# Mutating a minibinder against transposase ISA1083-3

The target is transposase ISA1083-3, ISORF2, from Methanosarcinaceae.

Target sequence: MAKKEIYPIYEKMSRDDLDKRIKYIEKMVKVLDRLKFVRYRYKGYSVEDSCERVGISKMMGYTWQKRWNRDGYVGLIPRYSGGRPSKLNQQQKEELQIILKQGVELTTVEIKDLIEEKYGVAYSLKQIRVIVKDLKSS

Starting binder: HELLRRLLRKLVRMMDETEAAVMGAFKHVGDLIVAGELDEAERAADADEREFKEHLRQIKEQHRRVAAERARLAQ

Predicted starting complex, target first:
Amino acid sequence: MAKKEIYPIYEKMSRDDLDKRIKYIEKMVKVLDRLKFVRYRYKGYSVEDSCERVGISKMMGYTWQKRWNRDGYVGLIPRYSGGRPSKLNQQQKEELQIILKQGVELTTVEIKDLIEEKYGVAYSLKQIRVIVKDLKSS
Amino acid sequence: HELLRRLLRKLVRMMDETEAAVMGAFKHVGDLIVAGELDEAERAADADEREFKEHLRQIKEQHRRVAAERARLAQ
Repeated sequence: MAKKEIYPIYEKMSRDDLDKRIKYIEKMVKVLDRLKFVRYRYKGYSVEDSCERVGISKMMGYTWQKRWNRDGYVGLIPRYSGGRPSKLNQQQKEELQIILKQGVELTTVEIKDLIEEKYGVAYSLKQIRVIVKDLKSS
Repeated sequence: HELLRRLLRKLVRMMDETEAAVMGAFKHVGDLIVAGELDEAERAADADEREFKEHLRQIKEQHRRVAAERARLAQ
């Protein structure tokens, strides 16, 4: 069997996988802003002044300060979410809404499992209850 | 097809190289900050930011080429 037209790693990188990886690299480049924030903190600027100089929110500044204090630069590195999105996109929400309106009675656990199996998104049971409430009220 | 494969191979290489370079920059700049070399850390971070933004631009352009070739082949 010839492998000329097949790069296993490249063939498995869908458009969605490429988009996610590019987005992750974009996030990683932004970590340099987190390091600039930390540098201002080492120079003696307050968290709020350091945030202003870097152009980030105070909430982000306190988050980065906490992570730096705990783990150093490693704590500032964005988590890579791999081929699994963290939440449903708009099209997926619309598809789920149609499924739920078909009158099938699904438990919260069954809905969580359905979402994970069909869309690759893992929610907590609490999040599932909120999502279902929002979709049925729409 | 051979053209799509070449474009994808280049894109993946560009992403791999940029990711590795950014990871190295995190460590280097972080080490400089811990060592108290704050002016050096600033210069390094500024230079890295400019370099990586250009690399990102090139990655996005290559990604557009891949998308265009995929669309052409799907016709």

All structures and binding effects described here are computed predictions, not measurements.

## F52Y/I59D

Introduced into the binder, F52Y/I59D severely compromises predicted affinity. In the parent sequence, F52 lies against target V29 and L32, and I59 against target I22. The variant cannot be docked reliably, but burying an aspartate beside isoleucine is plausibly costly, and the tyrosine hydroxyl may add to that cost.

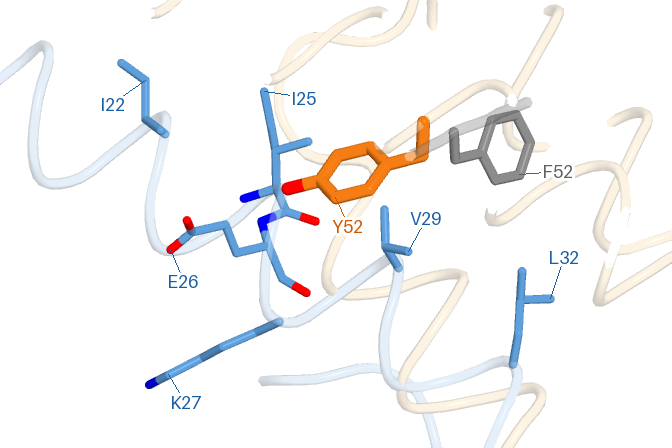
F52Y overlaid on the parent pose near target V29 and L32, with the old side chain gray, the new one orange and target residues blue. Throughout, dashed lines are the polar contacts of just the one model drawn; the text follows the consensus of the predictions, so the two can differ.

## F26Q/L38Q/E42Y

The F26Q/L38Q/E42Y variant is predicted to bind far worse. Q26 hydrogen-bonds to the target backbone but gives up the ring's packing against target M28 and I77. Q38 lets go of target R39, Y42 and K43, and the new tyrosine cannot replace the salt bridge to target R39. Any of these losses could matter.

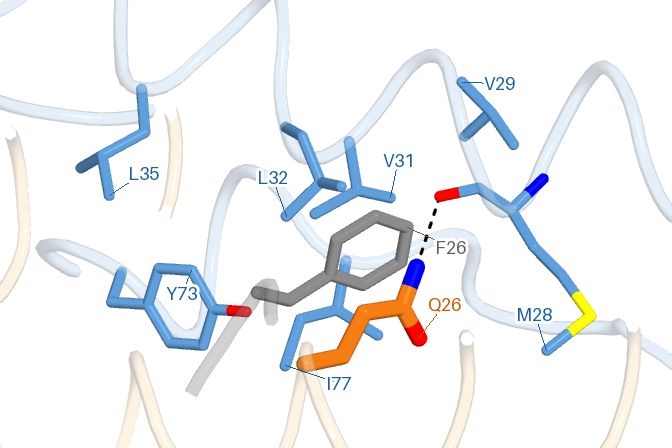
F26Q among target M28, V31, Y73 and I77.

## D16Q/K27F/H63L

If D16Q/K27F/H63L is introduced, binding is expected to weaken. F27 rests on target Y73 as the lysine does, and L63 still meets target L18 and I22. The likelier cost is polar: position 16 loses its salt bridge to target R21, and position 63 its hydrogen bond to target D19.

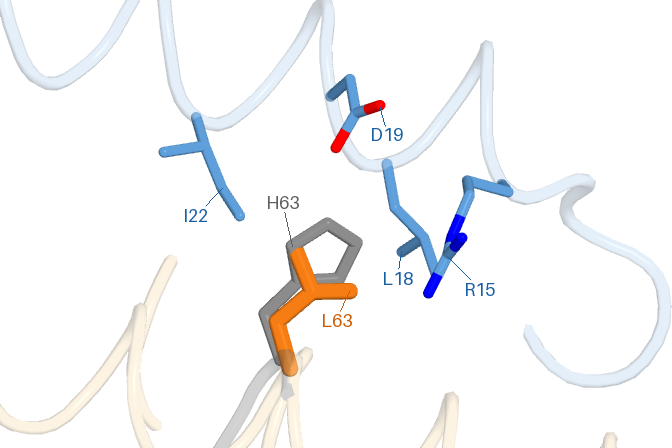
H63L beside target L18, D19 and I22.

## E2Q/I33M

With E2Q/I33M, predicted affinity is conserved. Position 2 makes no lasting contact either way. M33 keeps the isoleucine's partners, target L35, R39, Y42 and W68, and adds V38, although binder D46 loses its salt bridge to target K36. This patch seems to accept another nonpolar shape.

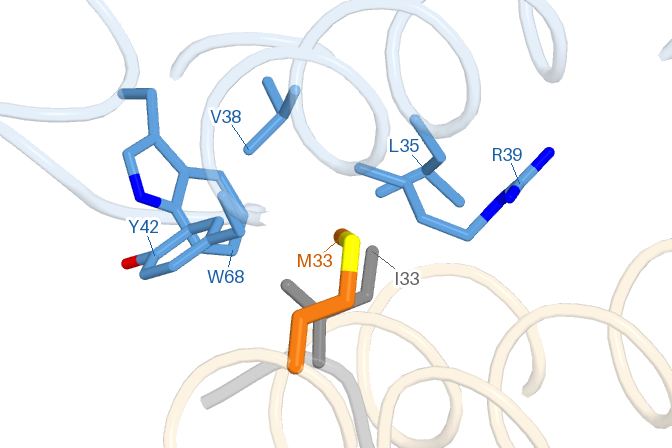
I33M against target L35, V38, R39, Y42 and W68.

## R5N/L38W

The R5N/L38W variant binds about as well in the model. N5 reaches target Y10, and W38 covers target R39, Y42 and K43, as leucine does. Salt bridges to target K36 and R39 disappear, perhaps offsetting any benefit from the larger ring.

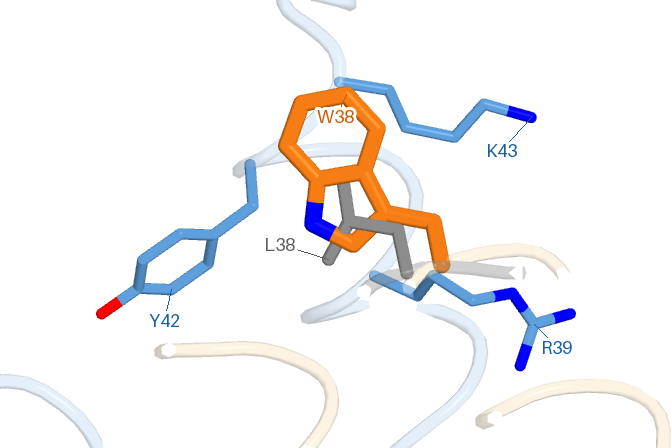
L38W beside target R39, Y42 and K43.

## T18Y/G30M/H63K

If T18Y/G30M/H63K is introduced, predicted binding falls sharply, leaving no dependable pose. In the parent sequence, T18 grazes target I25, and G30 sits just off target L35, W68 and Y73, so bulky replacements may hold the first helix away. Lysine could in principle take over H63's pairing with target D19, making crowding the likelier explanation.

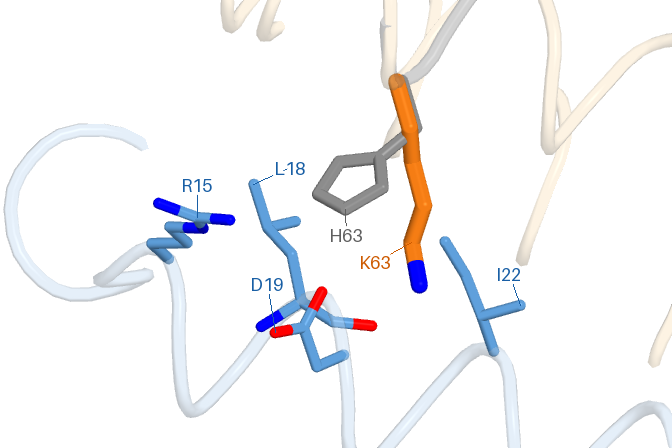
H63K superimposed on the parent pose near target R15, D19 and I22.

## R5Y/V34I/F52V

R5Y/V34I/F52V gives essentially unchanged computed affinity. V52 keeps target V29 but no longer reaches L32, while I34 stays on target W68 and Y5 picks up target Y10. The ring at 52 therefore looks dispensable, at least alongside these other mutations.

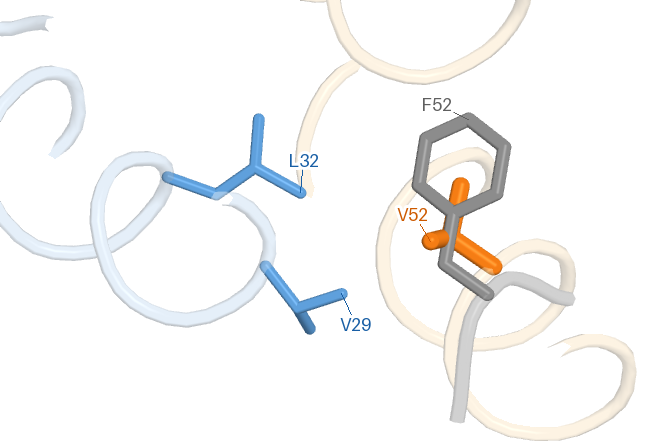
F52V facing target V29 and L32.

## D39Y/L56Y

The D39Y/L56Y variant is expected to bind much worse. In the parent sequence, D39 only brushes target K43, while L56 lies against target E26. Tyrosine may be too large at 56, or the acid may be missed near a basic patch; without a credible pose, the cause stays open.

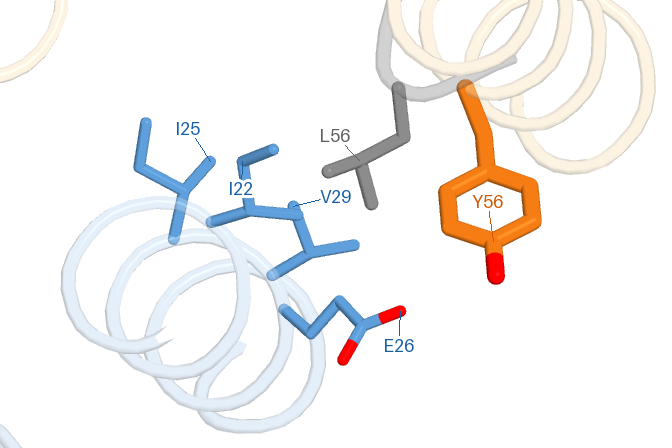
L56Y overlaid on the parent pose near target I22, I25, E26 and V29.

## D48Y/H63Q

If D48Y/H63Q is introduced, binding is predicted to improve, and this variant becomes the parent sequence. Q63 preserves the hydrogen bond to target D19 and contact with I22, though not L18. Y48, like the aspartate, only skims target L32. Elsewhere, binder M15 gains target I22, and binder L38 a backbone hydrogen bond with target R39. Removing a charge beside a leucine may help, but neither mutation can be credited alone.

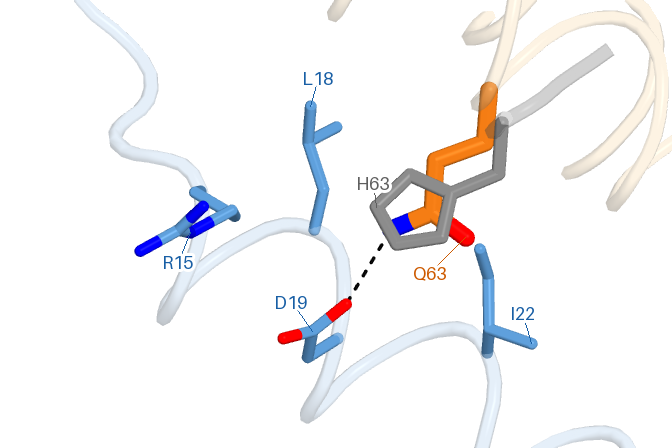
H63Q beside target L18, D19 and I22.

## E42Q/R70Y

Introduced into the new parent sequence, E42Q/R70Y conserves modelled affinity. Q42 replaces the salt bridge to target R39 with a hydrogen bond. Y70 trades a hydrogen bond to the target M13 backbone for packing against R15. Neither original charge appears essential.

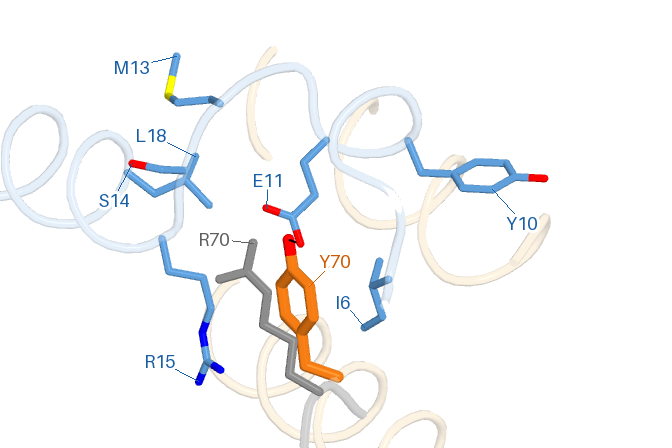
R70Y near target M13, S14 and R15.

## V29Y/L38M

The V29Y/L38M variant is predicted to bind far worse. Binder V29 touches target L35, whereas tyrosine extends to K36 and R39 as well. Meanwhile, M38 loses target K43, and binder D46 its salt bridge to target K36. That bridge also vanishes in tolerated variants, so the contacts explain little; the tyrosine may simply fit poorly.

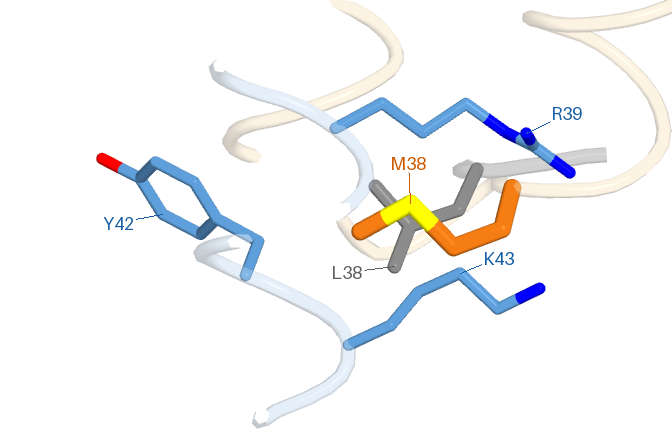
L38M beside target R39, Y42 and K43.

## F26Y/Y48M

If F26Y/Y48M is introduced, predicted binding stays about the same. Y26 remains among target V31, L32, L35 and I77, and hydrogen-bonds to the backbone of M28 and V31, which may pay for burying its hydroxyl. M48 makes no lasting contact, suggesting that the ring at 48 contributes little here.

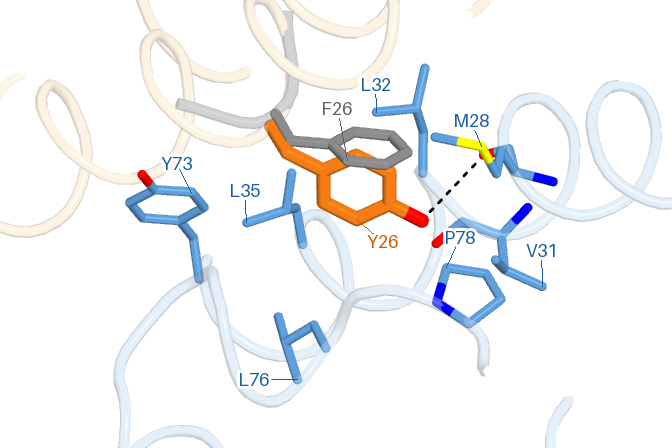
F26Y among target M28, V31, L32, L35 and L76.

## V22M/V34I/Q63R

Introducing V22M/V34I/Q63R improves predicted affinity, and this variant is carried forward as the parent sequence. Where V22 meets only target M28, methionine spans I25, M28 and V29. R63 turns the hydrogen bond with target D19 into a salt bridge, despite the nearby positive charge of target R15. I34 stays on target W68. Fuller packing and the new charge pair are both plausible contributors, though neither is tested alone.

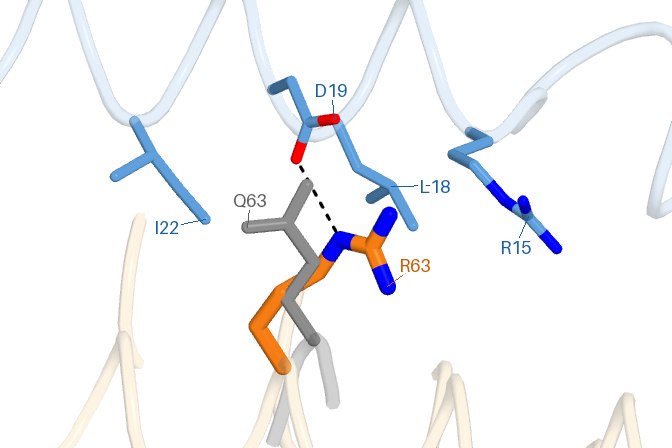
Q63R near target R15, D19 and I22.

## D16M/I33E/L38I

The D16M/I33E/L38I variant binds far worse in the prediction and finds no convincing pose. I33E puts a carboxylate where isoleucine nestles against target L35, V38, R39 and Y42, and desolvating it probably costs more than the arginine repays. D16M also removes the salt bridge to target R21, while L38I alters the shape presented to target Y42.

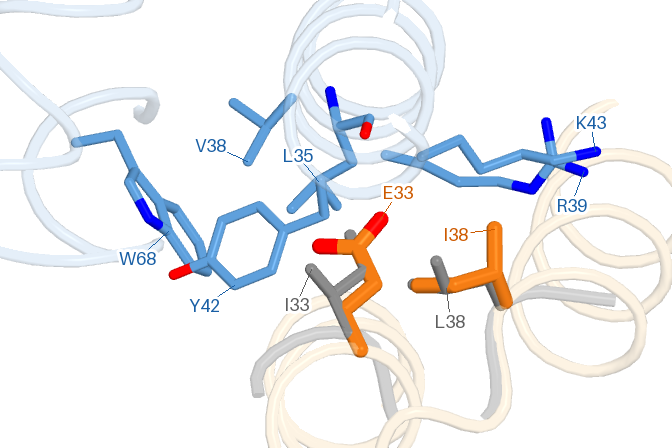
I33E/L38I overlaid on the parent pose near target L35, V38, R39, Y42 and K43.

## L38F/K60Q

If L38F/K60Q is introduced, binding is expected to hold roughly steady. F38 keeps the leucine's contacts with target R39, Y42 and K43, again suggesting room for a ring. Q60 gives up packing on target I22 and E26, and a hydrogen bond to E26 replaces the salt bridge.

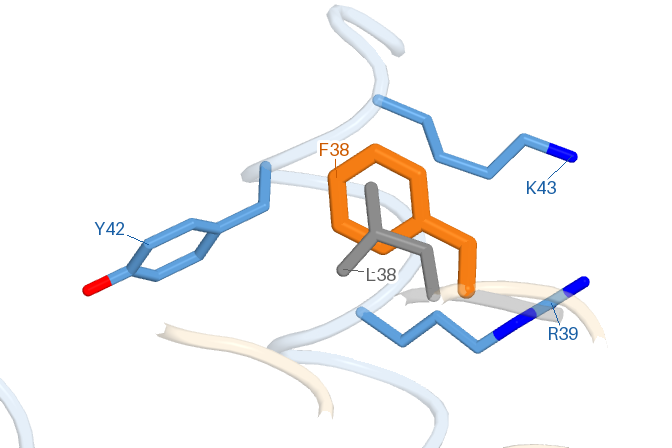
L38F against target R39, Y42 and K43.

## V29R/L38M

With V29R/L38M, computed affinity is severely compromised, and no reliable complex emerges. Arginine puts a long, charged side chain where valine meets target L35. Since position 38 accepts tryptophan and phenylalanine, suspicion falls on position 29. However, both mutations at 29 come with L38M, so the methionine cannot be cleared.

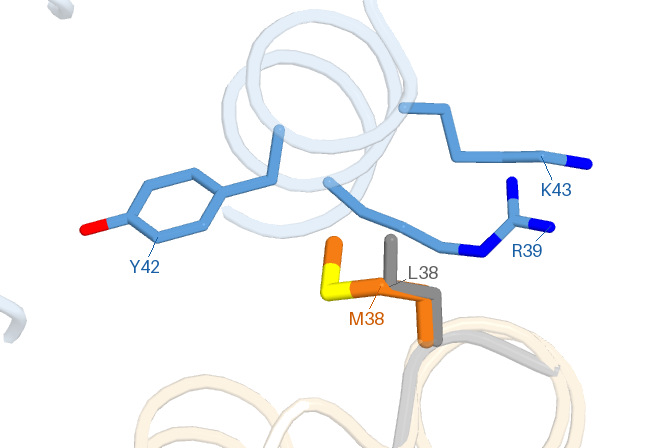
L38M superimposed on the parent pose beside target R39, Y42 and K43.

## E19K/E42R

The E19K/E42R variant is predicted to bind much worse and cannot be placed with confidence. In the parent sequence, E19 and E42 form salt bridges with target R21 and R39, respectively. Reversing both charges presumably turns attraction into repulsion at widely separated parts of the interface.

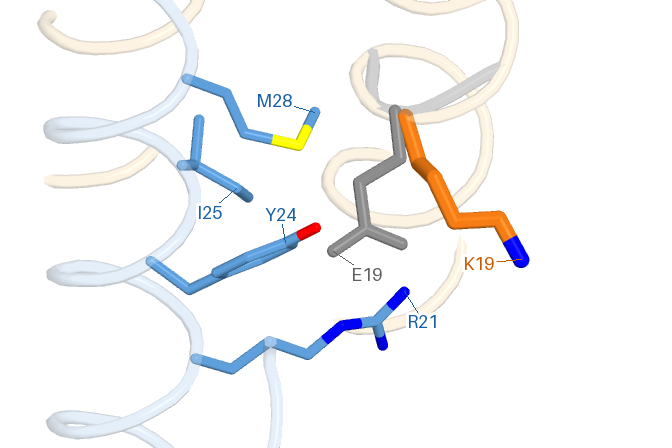
E19K overlaid on the parent pose near target R21, Y24, I25 and M28.

## What this target wants from a binder

The best design carries V22M/V34I/D48Y/H63R relative to the start and is predicted to bind far better, with a confidently modelled interface.

Final binder: HELLRRLLRKLVRMMDETEAAMMGAFKHVGDLIIAGELDEAERAADAYEREFKEHLRQIKEQRRRVAAERARLAQ

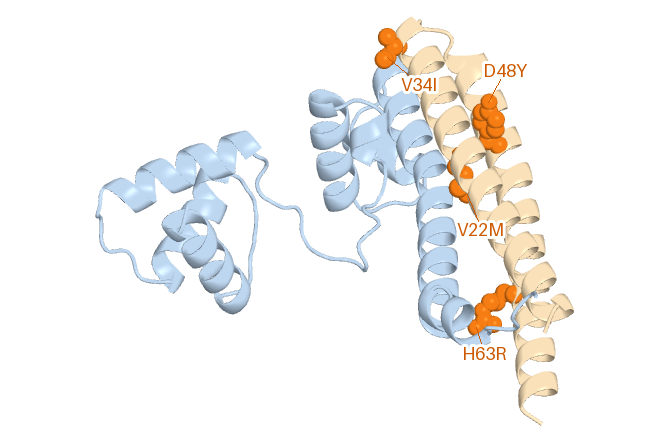
The final complex, with the target pale blue, the binder pale orange and side chains that differ from the start as orange spheres.

The predictions favor a nonpolar stripe laid along the target's helical surface, from I22 through M28 and L35 to Y42. The binder's first helix supplies methionine at 22, an aromatic ring at 26, valine at 29 and aliphatic side chains at 33 and 34. The second adds hydrophobic residues at 52, 56 and 59, leucine or an aromatic at 38, and perhaps benefits from an uncharged residue at 48.

Around that stripe, they favor complementary polar groups: binder acids at 16 and 19 facing target R21, glutamate or glutamine at 42 facing target R39, and a hydrogen-bond donor at 63 facing target D19, arginine in the best design.

They argue against charges at binder positions 29, 33 and 59, added bulk at 18, 29, 30 and 56, and basic residues opposite target R21 and R39. Because every variant combines mutations, these preferences for individual positions remain inferences.